# Minibinder design against RecX

The target is the regulatory protein RecX from Sporomusaceae.

Target sequence: MNTSREVVKAALQMLQRRFYSKQELAEKLRRKGAAEEALQEALAQLEQWNYLNDQRLCKRQVLLKVQEGRYGRLRIEQILRQKGFAGEDVAEAWEAQEDELPSEEERALRLLQRRFRSGGEEEQRLLRFLWQRGFSAAVARRTVALYLADNGASS

Starting binder sequence: MSLRERFNLTDEEFDDVSEELFNEAFDIAAKYAPGLDTDEAGEGLFATMMEGQPAADKLIEAFNKKADTEEQKEAFRKVVEKIKDLD

The predicted pose of the binder on its target:
């Protein structure tokens, strides 16, 4: 693909099927043979037309990942960076809606309650689980303390 | 190519494998390096998955300062490397 018009057409077909960060879209179009000058012109045009807006898309993706309830902030940020979002866009996406999202502790507690319904699990098992899901050590420890108090685990 | 990409793991499959590897790493650390801080180990294992080799090397070095034998050090290194290559 040697012209920006060809690259724009290919990009629009891809964007109809799923979302892409600017970086991920660029990488895939290079793999399809887009010439670099034509690619940069096409990406600028798509941004001008608002078909690409990483800040808006990242904010949407943060909300969706939080609503899924599987992961803490650290893991969600890593997933989004792997999809090519800049760290600044990820951080801004959290800040822009932080007051409207359930807290990390609330989300972690719900996750423990779903995963370990019967109780009786040891503290370290619960901590390991929350760390693996991308919750910070501080959030994990506070959440496990709340979980154990509610579920009557031995102290 | 990550293990997740190689085997096209679902989120559930990835989480299952990741939990098993984290538990294995903690069991090795508890047995052979009980002086290693558990919060540091937990954050280090997750950082290994996020940031790759630099975080893995830091965690392995912290374990090696507490472990007694080369066999113990190699066992921990192997599981941390598996976590590094997950995603």
């Amino acid at each position: 693909m040697n012209t920006s018009r060809e690259v724009v057409k290919a990009a629009l077909q891809m964007l109809q099927r799923r979302f892409y960060s600017k970086q991920e879209l660029a990488e895939k179009l290079r793999r399809k043979g887009a010439a670099e000058e034509a690619l940069q012109e096409a990406l600028a045009q798509l941004e001008q037309w608002n078909y690409l807006n990483d800040q808006r898309l990242c904010k949407r993706q943060v909300l969706l990942k939080v609503q899924e309830g599987r992961y803490g902030r650290l893991r969600i940020e890593q997933i989004l960076r792997q999809k090519g979002f800049a760290g600044e866009d990820v951080a801004e996406a959290w800040e822009a809606q932080e007051d409207e999202l359930p807290s990390e502790e609330e989300r972690a507690l719900r996750l423990l309650q779903r995963r370990f319904r019967s109780g009786g699990e040891e503290e370290q098992r619960l901590l390991r689980f929350l760390w693996q899901r991308g919750f910070s050590a501080a959030v994990a420890r506070r959440t496990v303390a709340l979980y154990l108090a509610d579920n009557g685990a031995s102290s | 190519m990550s293990l997740r990409e190689r085997f096209n793991l679902t989120d559930e499959e990835f989480d299952d494998v990741s939990e098993e590897l984290f538990n294995e790493a903690f069991d090795i650390a508890a047995k052979y390096a009980p002086g290693l801080d558990t919060d540091e180990a937990g954050e280090g294992l997750f950082a290994t998955m996020m940031e790759g080799q630099p975080a893995a090397d830091k965690l392995i070095e912290a374990f090696n300062k507490k472990a007694d034998t080369e066999e113990q050090k190699e066992a921990f290194r192997k599981v941390v490397e598996k976590i590094k290559d997950l995603d």

All structures and binding outcomes here are predictions drawn from modelled target–binder complexes, not measurements.

Trial 1. With Phe22→Trp, Asp39→Ala and Met50→Val introduced into the starting binder, predicted affinity falls sharply. The originals rest against the target's Gln132, Ala137 and Gln78 respectively, and Asp39 pairs with target Arg141. The variant cannot be docked reliably, so the cause is unclear, and the starting design remains the current lead.

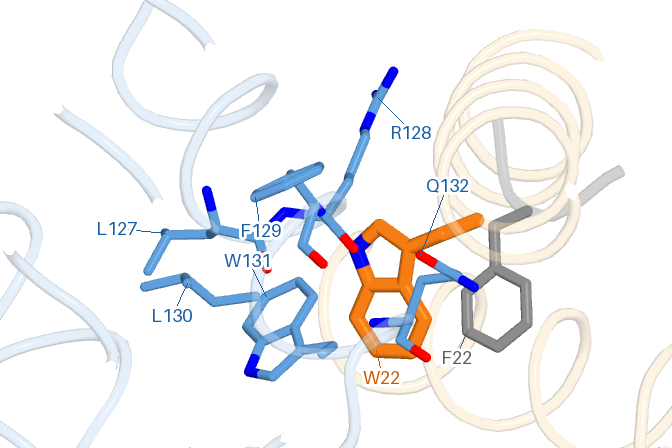
Phe22→Trp near Trp131 and Gln132, overlaid on the earlier pose, with the old side chain gray, the new one orange and target residues blue. These views use one predicted model apiece and draw its polar contacts as dashes; only those that persist from model to model count as bonds in the text.

Trial 2. What Phe14→Glu, Asp15→Ser and Asn23→Asp do together is greatly reduce predicted binding. Phe14 lies against target Arg75, Asp15 forms salt bridges with target Arg70 and Arg133, and Asn23 is peripheral. No dependable complex emerges, so adding acids near this arginine-rich surface does not appear to be enough.

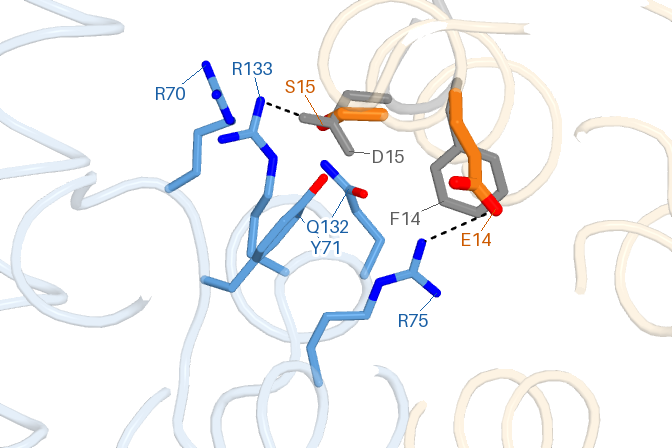
Asp15→Ser and Phe14→Glu beside Arg70, Tyr71, Arg75 and Arg133.

Trial 3. Our model suggests that combining Asp15→Glu, Asp27→Asn and Glu43→Asp severely hinders recognition of the target. Asp27 gives up the charge that pairs with target Arg128. Asp15 lengthens, and Glu43, which hydrogen-bonds to the backbone of target Ala137, shortens. Reach may matter alongside charge, but the binding mode is too uncertain to tell.

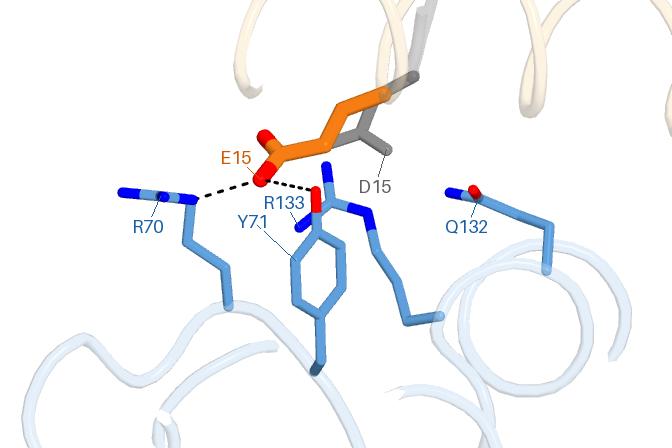
Asp15→Glu with Arg70, Tyr71, Gln132 and Arg133.

Trial 4. Predicted affinity class for Met50→Val: improved. Both side chains pack against target Gln78, while backbone hydrogen bonds from binder Met49 and Asp87 to the target disappear. The contacts do not explain the gain. Val50 is carried forward in the current lead.

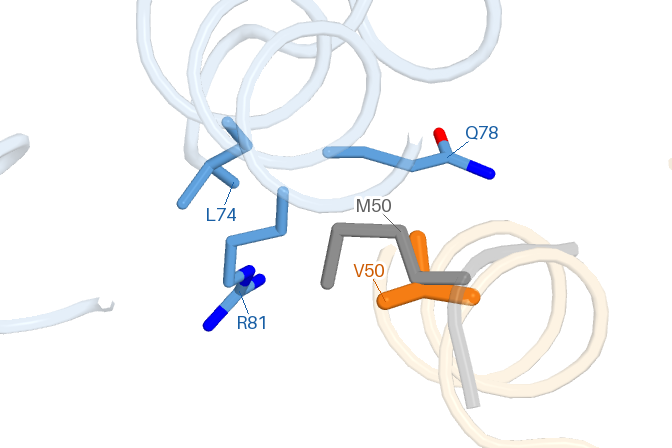
Met50→Val beside Leu74, Gln78 and Arg81.

Trial 5. With Phe14→Asp, Asp39→Tyr and Phe46→Gln in place, modelled affinity drops steeply. Asp14 loses touch with target Arg75, and Tyr39 trades a salt bridge for packing. Gln46 leaves the target's Leu74, Arg75 and Gly134 to hydrogen-bond with the backbone of Trp131 and Phe135. These polar bonds may be poor compensation for lost aromatic packing.

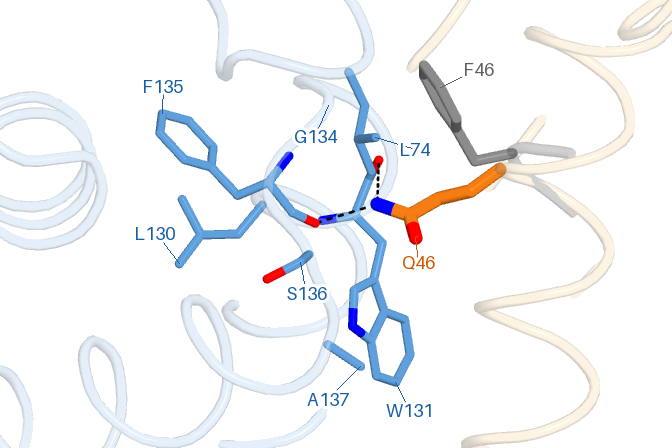
Phe46→Gln near Leu74, Trp131, Gly134 and Phe135.

Trial 6. The effect of Arg4→Asn, Phe14→Tyr and Glu19→Asp is to weaken predicted binding substantially. Asn4 removes a like charge near target Arg75, and Tyr14 adds a hydrogen bond to that arginine, both seemingly helpful. However, the shorter Asp19 keeps only target Arg133, losing Arg115, Phe129 and Gln132. That is a plausible cause, though it is not isolated.

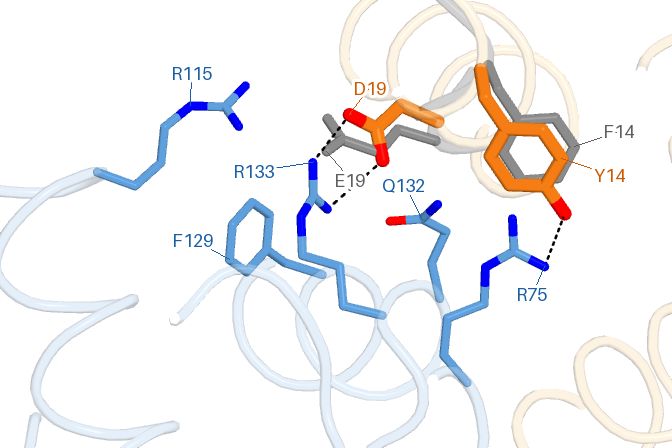
Glu19→Asp and Phe14→Tyr with Arg75, Arg115, Phe129 and Arg133.

Trial 7. The model indicates that Asp39→Tyr alone hinders recognition. The ring packs against the target's Leu127, Trp131 and Arg141, but the Arg141 salt bridge goes, as do hydrogen bonds from binder Thr38 and Glu43. A bulky ring may fit this site poorly despite its new contacts.

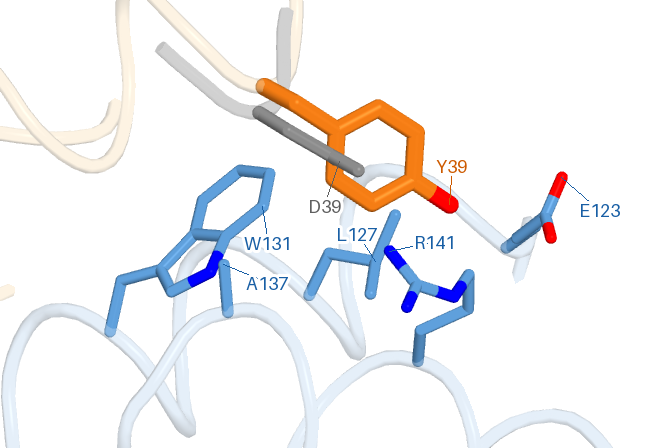
Asp39→Tyr among Leu127, Trp131, Ala137 and Arg141.

Trial 8. Expected affinity class for Glu19→Ala: compromised. Glutamate bridges the target's Arg115 and Arg133 and lies against Phe129, whereas alanine retains only the contact with Gln132. No other contacts change, which suggests that this position benefits from a long, acidic side chain.

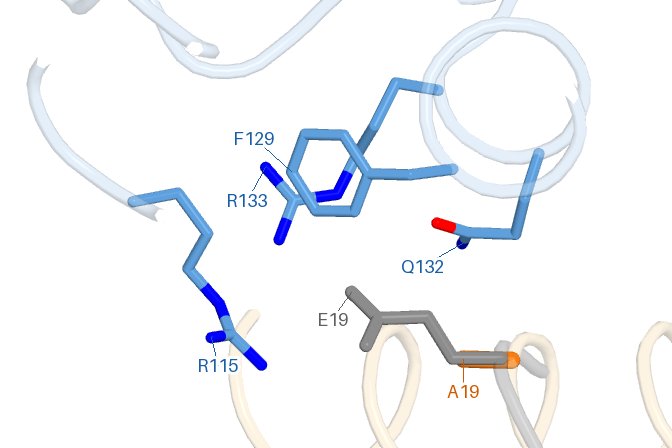
Glu19→Ala with Arg115, Phe129, Gln132 and Arg133.

Trial 9. Once Asp15→Glu, Glu43→Pro and Phe46→Ile are introduced, computed affinity falls a long way. The model finds no convincing placement for the binder. Proline could distort the binder's third helix, isoleucine lacks the ring that covers target Leu74 and Gly134, and Glu15 could upset the polar network around target Tyr71.

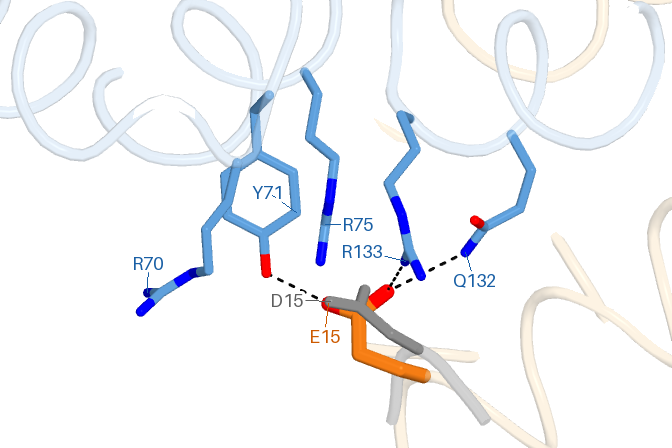
Asp15→Glu near Arg70, Tyr71, Arg75 and Arg133.

Trial 10. What Ser18→Leu, Phe22→His and Phe26→Asp do is cut predicted binding heavily. On the binder's second helix, Ser18 hydrogen-bonds to target Gln132, Phe22 packs against it, and Phe26 covers target Arg128 and Trp131. Reversing this polar and nonpolar pattern may spoil the fit, though there is no trustworthy complex to inspect.

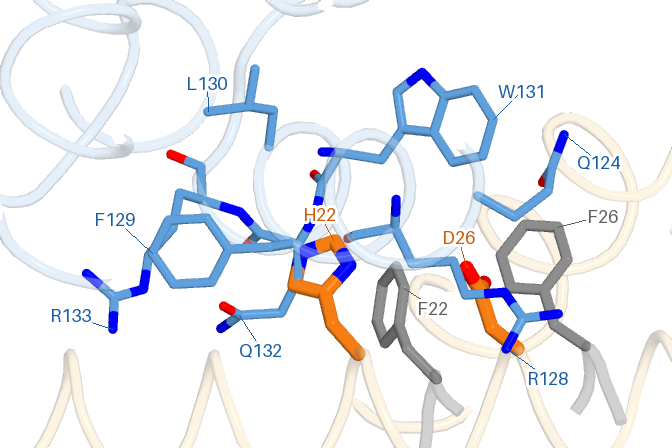
Phe22→His and Phe26→Asp overlaid on the earlier pose, near Arg128, Trp131 and Gln132.

Trial 11. Our model suggests that Phe14→Leu impairs recognition. Phenylalanine packs against target Arg75, which leucine only grazes, and binder Asp87 loses its salt bridge to the same residue. In this lead, the flat ring may help hold the arginine in place.

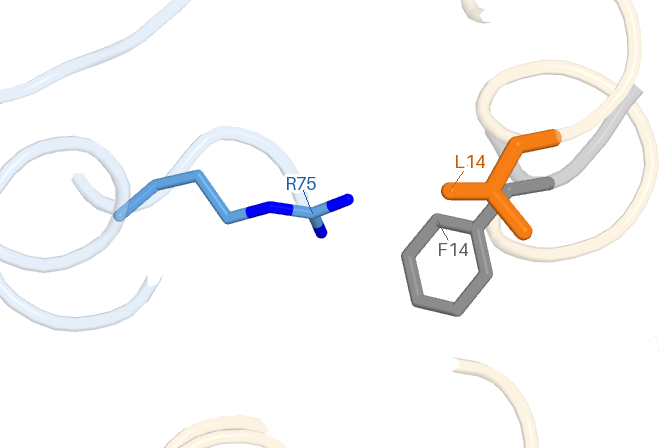
Phe14→Leu beside Arg75.

Trial 12. Predicted affinity class for Asp39→Ser: essentially unaltered. Serine only brushes the target's Trp131, Ala137 and Arg141, and the salt bridge is lost, while binder Asp87 regains a backbone hydrogen bond to target Gln82. The bridge thus seems dispensable, pointing to bulk as tyrosine's problem in trial 7. The current lead keeps Asp39.

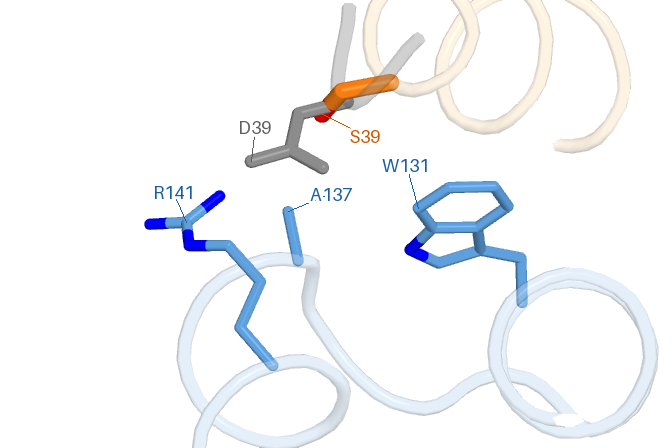
Asp39→Ser with Trp131, Ala137 and Arg141.

Trial 13. With Asp15→Leu, Glu19→Met and Gly42→Asp introduced, predicted affinity declines sharply. The first two remove acids facing the target's Arg70, Arg115 and Arg133, and the third adds a charged side chain beside target Trp131. Any of them could contribute, and the docking is too uncertain to say more.

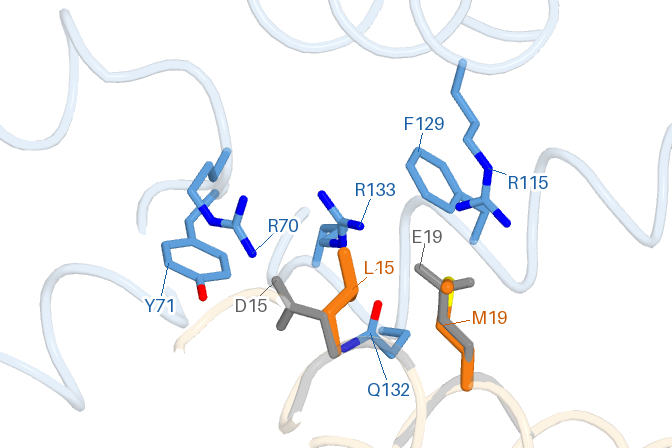
Asp15→Leu and Glu19→Met overlaid on the earlier pose, near Arg70, Arg115 and Arg133.

Trial 14. Together, Glu19→Gly, Asp39→Tyr and Phe46→His greatly reduce modelled binding. The binder shifts on the target, and Gly19 forms no salt bridges. Tyr39 again packs by target Trp131, while His46 keeps target Leu74 and Gly134 but loses Arg75 and Gln132. Given trials 7 and 8, histidine's own effect is unclear.

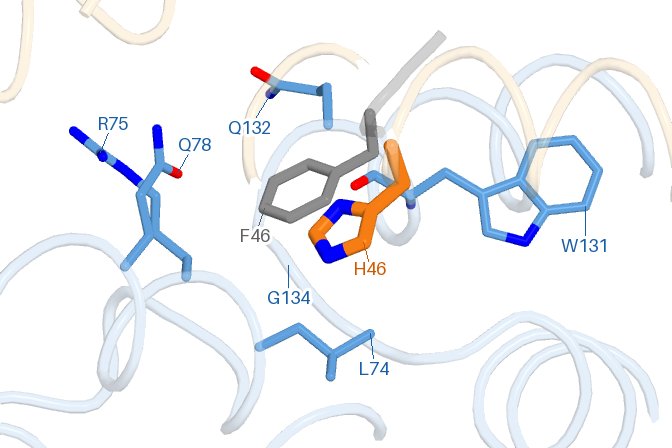
Phe46→His among Leu74, Arg75, Trp131 and Gly134.

Trial 15. The model suggests that combining Thr10→Asn, Asp39→Glu and Lys73→Arg enhances recognition. Glu39 preserves the salt bridge to target Arg141, and its longer, flexible chain also packs against target Trp131. Binder positions 10 and 73 make no lasting target contact before or after. Glu39 is the most visible explanation but is not tested alone. All three mutations join the current lead.

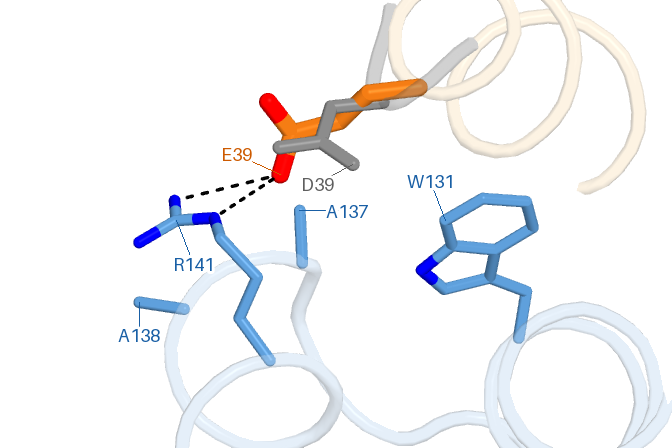
Asp39→Glu with Trp131, Ala137 and Arg141.

Trial 16. Computed affinity class for Phe14→Leu, Ala41→Leu and Met49→Arg: improved. Leu14 again only skims target Arg75, and Leu41 stays off the interface. Arg49 keeps methionine's backbone hydrogen bond to target Gln78 and adds packing against Gln78 and Arg75, despite the like charge. Binder Asp87 also gains a hydrogen bond to Gln78. Arg49 may replace the packing lost in trial 11, although no variant isolates it. All three are carried forward.

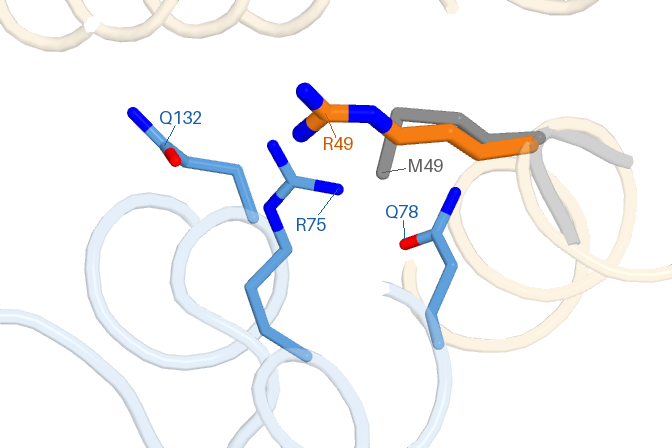
Met49→Arg beside Arg75, Gln78 and Gln132.

Trial 17. With Gly42→Phe introduced, predicted affinity falls steeply. The ring packs against target Trp131, which glycine hardly reaches, but binder Thr38, Glu43 and Asp87 lose contacts with the target's Gln124, Ala137 and Gln78 respectively. The added bulk probably props the surfaces apart, and Gly42 stays.

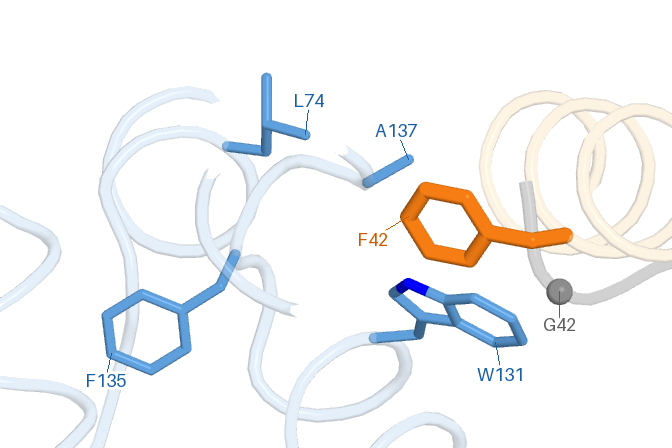
Gly42→Phe near Leu74, Trp131, Phe135 and Ala137.

The best design is the lead from trial 16, which is predicted to bind far better than the start, with a confidently modelled interface. It carries Thr10→Asn, Phe14→Leu, Asp39→Glu, Ala41→Leu, Met49→Arg, Met50→Val and Lys73→Arg.

Final binder sequence: MSLRERFNLNDEELDDVSEELFNEAFDIAAKYAPGLDTEELGEGLFATRVEGQPAADKLIEAFNKKADTEEQREAFRKVVEKIKDLD

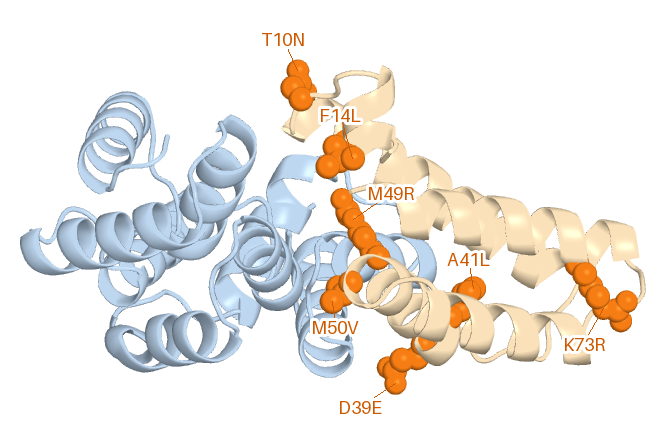
The final complex, with the target pale blue, the binder pale orange and the mutated side chains as orange spheres.

Against RecX, the predictions favor a binder whose second and third helices present acids to the target's arginines, with aromatic packing between them. The clearest case is a long acid at binder position 19, reaching target Arg115 and Phe129. Binder Asp11, Asp27, Glu39 and Asp87 pair with target Arg70, Arg128, Arg141 and Arg75 respectively, and Asp15 sits against target Tyr71 and Arg133. Binder Phe22, Phe26 and Phe46 cover the target's Gln132, Trp131 and Leu74. These rings and Asp15 seem worth keeping, though they are only ever changed alongside other residues.

Near target Arg75 and Gln78, the predictions favor valine at binder position 50 and a side chain that packs on Arg75, either Phe14 or, apparently, Arg49. Position 39 accepts a small polar residue or an acid, and position 42 is best left as glycine. They disfavor shortening Glu19 and placing large rings at 39 or 42, even where those rings add contact with target Trp131.